# Designing a nanobody against a response regulator protein

The target is a response regulator receiver domain-containing protein from Bacillaceae.

Target sequence: MNGILIVDDDRETWEAVQSIIENSQFMDTPIWKEEMANKGIELIKEKRPAFLLMELSLPDMDGIEFGKKAKEIHPTLHVIVVTHLQMFKTVQSCMNAGFSAYLLKPIANGELLQTLDRLYTARLLHDSLPYLETKKEPDAGELETDLGNPIQTAIKFIHLNYHKPIHLKEAADLVYLSPSYFSRLFKEETGVTFVELLTDYRLEKSKHLLKITVMPIETIANLTGFGSAAYFATSFKRKEGQTPKEYRNMCTFSETDS

Starting nanobody, numbered sequentially along the chain: EVQLQASGGGLVQPGGSLRLSCAASGITGYPYSMSWYRQAPGKQREVVATIKLTGFTDYQDSVEGRFTISRDMAKNTVYLQMNSLKPEDTAVYFCNAEKAGDPPREYWGQGTQVTVSS

Folding the sequences together gives this model.
């Protein structure tokens, strides 16, 4: 996550956002704070944050104008409006400007975190398509290796590359071990095989997508690196005791039941 | 011998913060999951947060958004950042490690006391 920029002259909002983020799975996310839109623009150019949390009523610029300028400079930026203003016409203008969310002050913990999780997952889905677009994601060559911790390095390799076709030999090469020795060491150190841990990681990612999206099963299989819907469904059922479709239906039904 | 040593507890006012740590020694390799549990006086021990080898985390509903579990693989250490503490968070906090295998092996640490009172 590339960071959060807050543009608001309200210190209570700064403190609330800081507290919410520090109490969440996003606790390591950099947060930058500015009072003025013009300074916000400079930071967007310099830091290229993933999220902009902004007030509409800013001292130096109209908030909708600021948000539009921010998106022109940084097209993948998610603009999240955080304001006291509760006017339908204003919300409609923000949506027409392509802003990603509109939150009312005071910020509720659950609302901000759910919004960030939704938008981060959408960003992850976009980033998971780089194999079609030839992207600048960190590759195995950019991952710092530690010969004293080859298994930890291999686990990091899984976390960074699960969405692509990867094989045991690539992980073994990364840590300068033969495939057979690497396979044995990995099992001894983790209690599971490299393929098992990779599959577990891919399944965890897929469960999130099944819960929060309506994507076809085949699309989820491809985005999470399984390569085929058949292999995905078999692996998912083996691990979870039910098919991906059944899992999705249970999550949807359970929410409506409560 | 396998030992999990929890530390970082203490007395704190409501709204305050604490960071617990639990270092695991004597475990060969990496546990598949590490968890924090808590036990309030007169209550059963309950899971608070879990982090898996996959990096995925799970939280008890009452602490979600306030507590953050993290893991340093190189040190075999798990942390629990506890923010916005409430009196109902008062308990002895224990760390747990589960190593994959057949059968899986489970290890428990000694607790550290967390007390939240005005």
């Amino acid at each position: 996550m590339n960071g959060i920029l807050i543009v608001d002259d309200d210190r209570e909002t700064w403190e609330a956002v800081q507290s919410i983020i520090e109490n969440s799975q996003f606790m390591d996310t950099p947060i930058w704070k500015e009072e003025m839109a013009n300074k916000g623009i400079e930071l967007i150019k310099e830091k290229r944050p993933a999220f902009l949390l902004m007030e509409l009523s800013l001292p130096d610029m109209d908030g909708i104008e600021f948000g539009k300028k921010a998106k022109e400079i940084h097209p993948t930026l998610h603009v999240i409006v955080v304001t006291h203003l509760q006017m339908f016409k204003t919300v409609q203008s923000c949506m027409n400007a392509g802003f990603s969310a509109y939150l009312l002050k005071p910020i509720a913990n659950g609302e901000l975190l759910q919004t960030l999780d939704r938008l981060y997952t959408a960003r992850l889905l976009h980033d998971s398509l780089p194999y079609l677009e030839t992207k600048k994601e960190p590759d195995a060559g950019e991952l710092e290796t530690d010969l004293g911790n080859p298994i930890q390095t291999a686990i990091k390799f899984i976390h960074l590359n699960y969405h692509k076709p990867i094989h045991l030999k690539e992980a073994a090469d990364l840590v300068y071990l033969s495939p057979s020795y690497f396979s044995r060491l990995f099992k001894e150190e983790t209690g599971v095989t490299f393929v098992e841990l990779l599959t577990d990681y891919r399944l965890e990612k897929s469960k999130h997508l099944l819960k929060i999206t309506v994507m076809p099963i085949e699309t989820i299989a491809n985005l999470t690196g399984f390569g085929s819907a058949a292999y995905f469904a078999t692996s998912f059922k083996r691990k979870e005791g039910q098919t991906p479709k059944e899992y999705r239906n249970m999550c949807t039904f359970s929410e409506t039941d409560s | 011998e396998v030992q999990l040593q929890a530390s970082g507890g203490g007395l704190v006012q409501p709204g305050g913060s604490l960071r617990l740590s639990c270092a695991a020694s004597g475990i060969t390799g990496y546990p598949y999951s590490m968890s924090w549990y808590r036990q309030a006086p007169g209550k059963q021990r309950e899971v608070v947060a879990t982090i898996k080898l996959t990096g995925f985390t799970d939280y008890q509903d009452s602490v979600e958004g306030r507590f953050t579990i993290s893991r340093d693989m190189a040190k075999n250490t798990v942390y629990l950042q506890m923010n916005s503490l409430k009196p109902e968070d008062t308990a002895v906090y224990f760390c747990n490690a589960e190593k994959a295998g057949d059968p899986p092996r489970e290890y428990w640490g000694q607790g550290t006391q967390v007390t939240v009172s005005s």

All structures and binding effects here are predicted by computation, not measured in a laboratory.

Step 1. The swap is T54K in the binder's CDR2, where threonine rests against the target's D200 and Y201 and hydrogen-bonds to H159 through its backbone. With this variant, binding is expected to fall far below that of the starting design, our running best. No reliable pose emerges, but a long, charged lysine may fit poorly where a compact threonine sits.

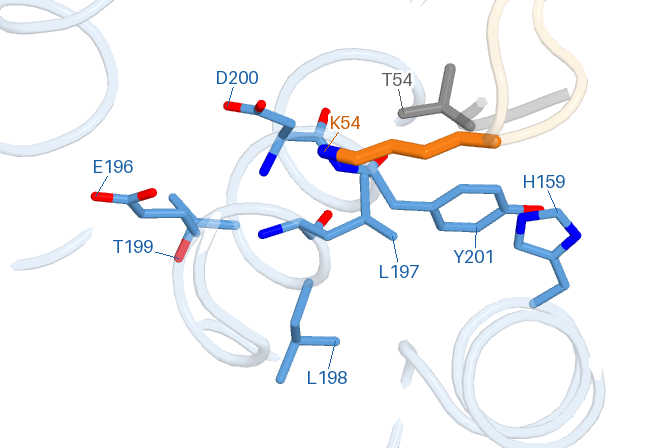
T54K near the target's H159, D200 and Y201, designs superimposed, with the old side chain gray, the new one orange and target residues blue. In every panel, a dashed line is a polar contact in that particular model; the text counts only contacts that most of the models share.

Step 2. G29D, Y30R and Y32M in CDR1 join L53V in CDR2. G29 grazes the target's E189. Y30 contacts I151, hydrogen-bonds to N149 and pairs backbones with E189. Y32 contacts L197 and hydrogen-bonds to D200, while L53 nestles against I155, T190 and L197. Introducing these swaps sharply lowers predicted affinity. The variant cannot be placed with confidence, and no one swap can be blamed.

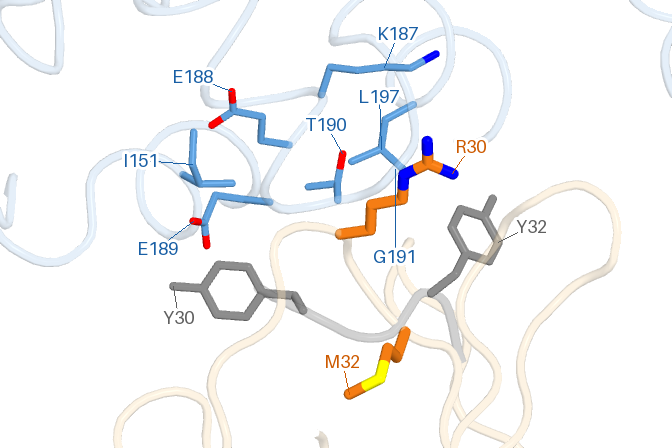
Y30R and Y32M near the target's I151, E189 and L197, designs superimposed.

Step 3. Y32W replaces the tyrosine that touches the target's L197 and bonds to D200. Built from the running best, this variant is predicted to be a much weaker binder. Its pose is uncertain. Tryptophan is bulkier and has no hydroxyl, so it probably cannot reproduce the bond to D200.

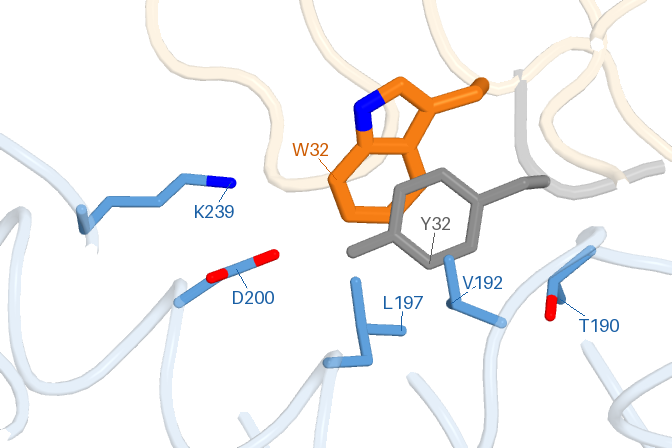
Y32W near the target's V192, L197 and D200.

Step 4. Y30H, K52T, L53I and T54Y come together. They alter the tyrosine at the target's N149 and I151, a lysine that forms a salt bridge with E204, and the CDR2 pair lying along L197 and Y201. Binding is expected to drop far below the running best. There is no dependable pose, though threonine cannot form the salt bridge and tyrosine may crowd position 54.

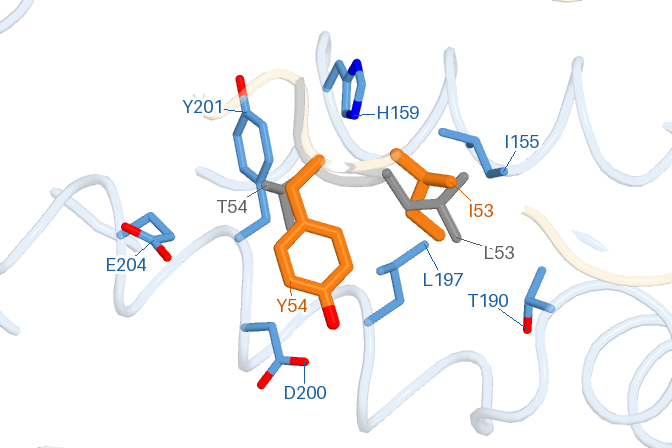
T54Y and L53I near the target's I155, L197 and Y201, designs superimposed.

Step 5. L53V, on its own, shortens the leucine that meets the target's I155, T190 and L197. Introducing it greatly reduces predicted affinity, and no convincing pose is found. Valine probably reaches less far into this mostly hydrophobic patch. This swap alone could account for step 2.

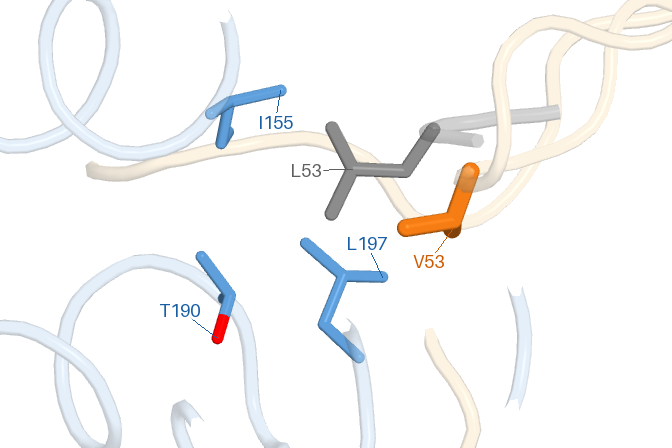
L53V near the target's I155, T190 and L197, designs superimposed.

Step 6. The swaps are Y30H, Y32Q, L53T and G55Q. The tyrosines bond to the target's N149 and D200, L53 covers the patch around I155, and G55 brushes H159. The variant is predicted to be far weaker than the running best. Without a trustworthy pose the cause is open, but threonine is as short as valine and more polar, which likely suits position 53 poorly.

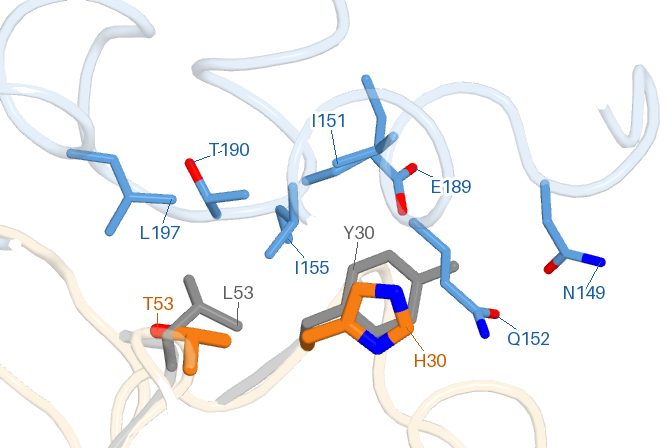
Y30H and L53T near the target's N149, I151, I155 and L197, designs superimposed.

Step 7. G29K and Y59E accompany K99R and R105Q in CDR3. G29 skims the target's E189, K99 skims E188 and E189, and Y59 and R105 make no lasting contact. Binding is expected to increase, and this variant becomes the running best. R99 hydrogen-bonds to the backbone of E188 and E189, while K29 still only grazes E189 and E59 and Q105 stay clear. The pose shifts, bringing Y30 against E189 and T190 and taking Y32 off L197. Arginine's broad, hydrogen-donating tip suits backbone carbonyls, making it a plausible contributor, though its effect is not isolated.

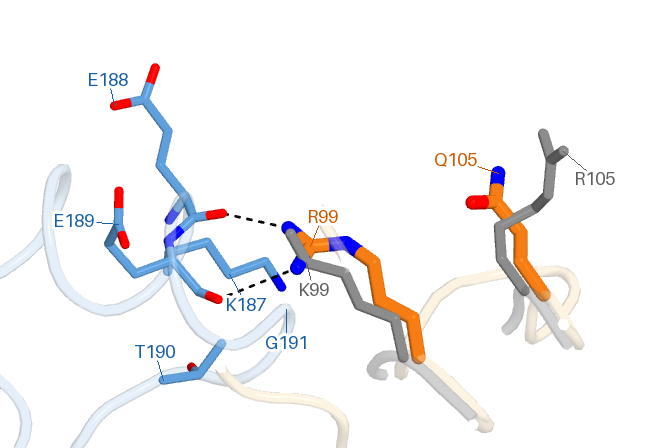
K99R and R105Q, with the target's E188, E189 and G191, designs superimposed.

Step 8. K52R changes the lysine paired with the target's E204. Introducing it causes a large drop in predicted affinity, with no reliable pose. The positive charge is preserved, so lysine's size or geometry probably matters too.

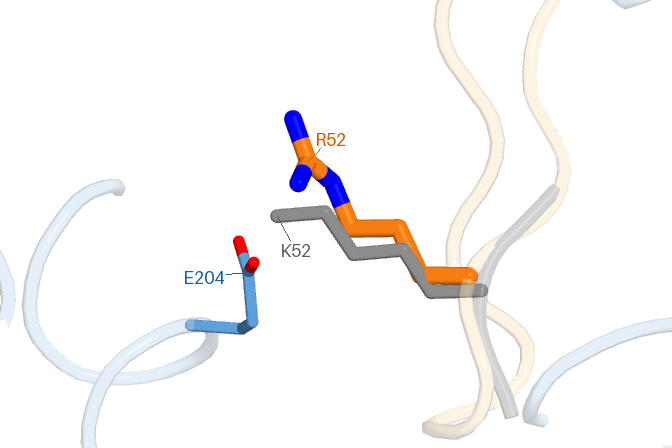
K52R beside the target's E204, designs superimposed.

Step 9. P31F replaces a CDR1 proline that has no steady contact with the target. The variant is predicted to be the stronger binder and becomes the running best. F31 makes no steady contact either, but the pose moves. K29 settles against the target's E189, T54 reaches L197, and Y30 gains a hydrogen bond to Q152 while leaving T190. The benefit seems indirect, perhaps because replacing the rigid proline lets the loop seat its neighbors better.

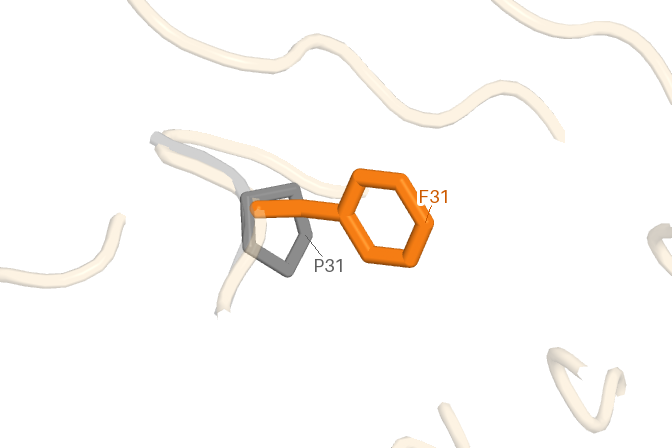
P31F, designs superimposed, with no target residue near enough to draw.

Step 10. Y30F is combined with T54P, G55L and F56Y. Y30 bonds to the target's N149 and Q152, T54 bonds to H159, G55 has no steady partner, and F56 lies against Y201, E204 and K205. Binding is expected to fall far below the running best. In a shifted pose, F30 reaches I155, L55 touches H159 and Y56 hydrogen-bonds to E204. However, the bonds to N149, Q152 and H159 vanish, as does K52's salt bridge. Phenylalanine lacks a hydroxyl and proline a backbone NH, and the polar losses probably outweigh the new contacts.

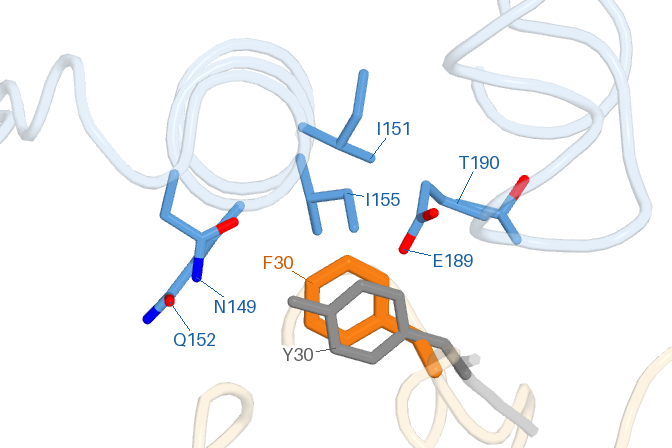
Y30F near the target's N149, I151, Q152 and I155.

Step 11. F56W enlarges the ring that spans the target's Y201, E204 and K205. Introducing it lowers predicted affinity. W56 keeps only E204, and T54 loses contact with D200. The larger ring apparently cannot lie along this helix as phenylalanine does.

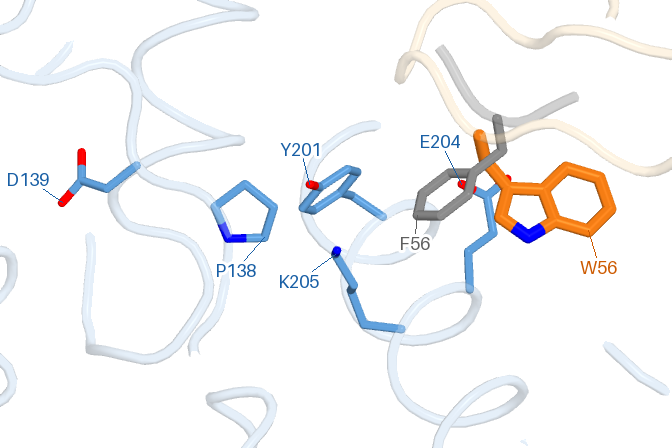
F56W near the target's Y201, E204 and K205.

Step 12. The swaps are Y30F, L53I, R99K and A100S. Y30 bonds to the target's N149 and Q152, L53 meets I155, T190 and L197, R99 holds the backbone of E188 and E189, and A100 rests on G191. The variant is predicted to be a much weaker binder than the running best. I53 keeps leucine's partners, but F30 loses the side-chain hydrogen bonds, K99 lets go and S100 makes only glancing contact. The pose shifts, and T54's bond to H159 disappears. The missing hydrogen bonds are a likely cause, though the swaps cannot be separated.

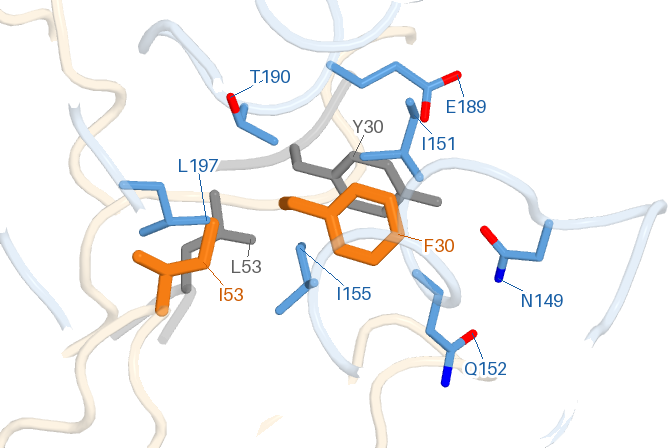
Y30F and L53I near the target's N149, Q152, I155 and L197.

Step 13. T28E and K29R join A100S and G101L. T28 grazes the target's E189, while K29 touches it and forms a salt bridge with E188. A100 sits against G191, which G101 only brushes. Binding is expected to decrease relative to the running best. R29 moves the salt bridge to E189, S100 loosens the contact with G191, and E28 and L101 remain peripheral. Those changes may contribute, as may placing a glutamate beside an acidic patch.

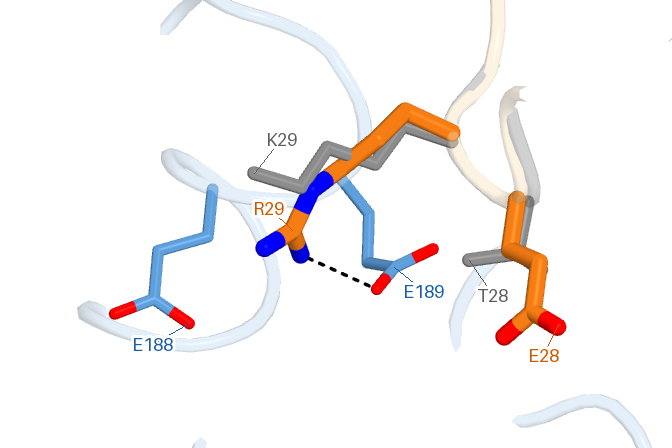
K29R and T28E beside the target's E188 and E189.

Step 14. A100T replaces the alanine against the target's G191. Introducing it leaves predicted affinity about the same, so the running best stands. T100 hydrogen-bonds to the backbone of G191 and touches V192. The binder's framework R71 also pairs backbones with the target's E142 and E144 and touches L143, while T54 loses L197. Threonine seems to fit, but the contacts do not explain why these gains bring no clear benefit.

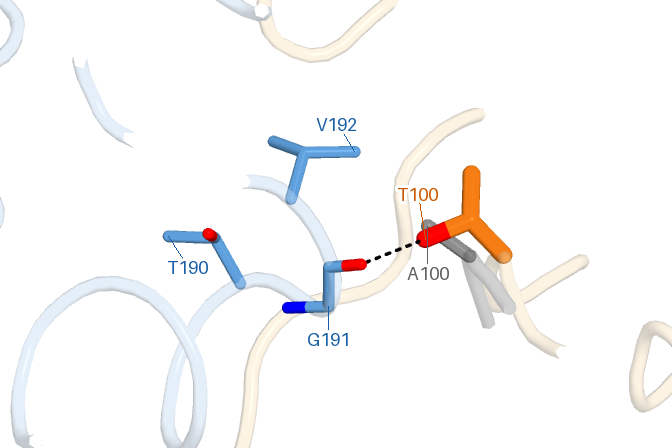
A100T near the target's T190, G191 and V192.

Step 15. Y30D, E59T, A100T and G101P come together. Y30 engages the target's N149, I151, Q152 and E189, E59 has no steady contact, A100 rests on G191 and G101 grazes it. The variant is predicted to be far weaker than the running best, and its pose is unresolved. Since A100T alone is tolerated, suspicion falls on the others, especially Y30D, which removes the ring and puts a negative charge near E189.

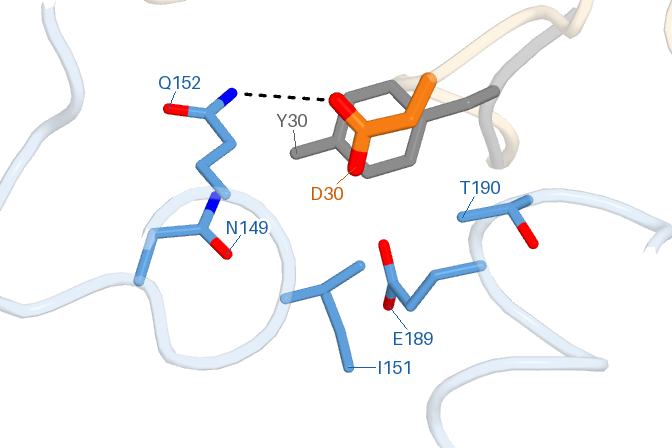
Y30D near the target's N149, I151, Q152 and E189.

The overall best is the step 9 design, carrying G29K, P31F, Y59E, K99R and R105Q. It is predicted to bind far better than the start, with moderate confidence in the modelled interface.

Final sequence: EVQLQASGGGLVQPGGSLRLSCAASGITKYFYSMSWYRQAPGKQREVVATIKLTGFTDEQDSVEGRFTISRDMAKNTVYLQMNSLKPEDTAVYFCNAERAGDPPQEYWGQGTQVTVSS

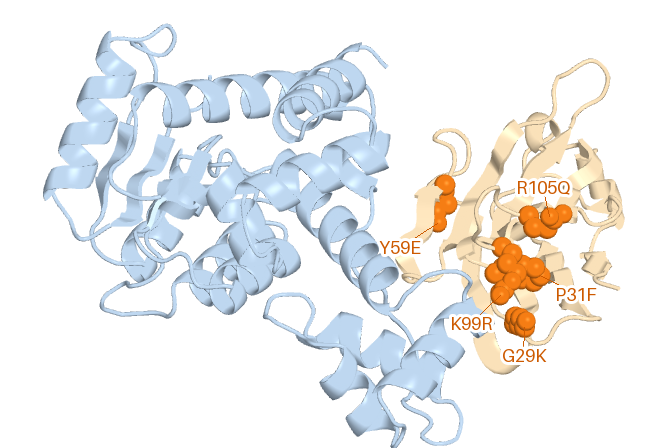
The final complex, with the target pale blue, the binder pale orange and the changed side chains as orange spheres.

So what does this target want? The predictions favor a closely fitted CDR2: lysine at 52 for the target's E204, leucine at 53 for I155, T190 and L197, compact threonine at 54 with its backbone bonded to H159, and phenylalanine at 56 along Y201 and K205. In CDR1 they favor tyrosine at 32 for D200, phenylalanine over proline at 31, and tyrosine at 30 for N149, I151 and Q152, although position 30 is never changed alone.

Around the target's acidic E188 and E189, the favored designs carry lysine at 29 and arginine at 99, both introduced alongside other swaps. Alanine or threonine serves at 100, against G191. The predictions argue against lysine at 54, against giving up hydrogen bonds for extra hydrophobic contact, and against assuming that similar residues are interchangeable: Y32W, K52R, L53V and F56W each weaken modelled binding on their own.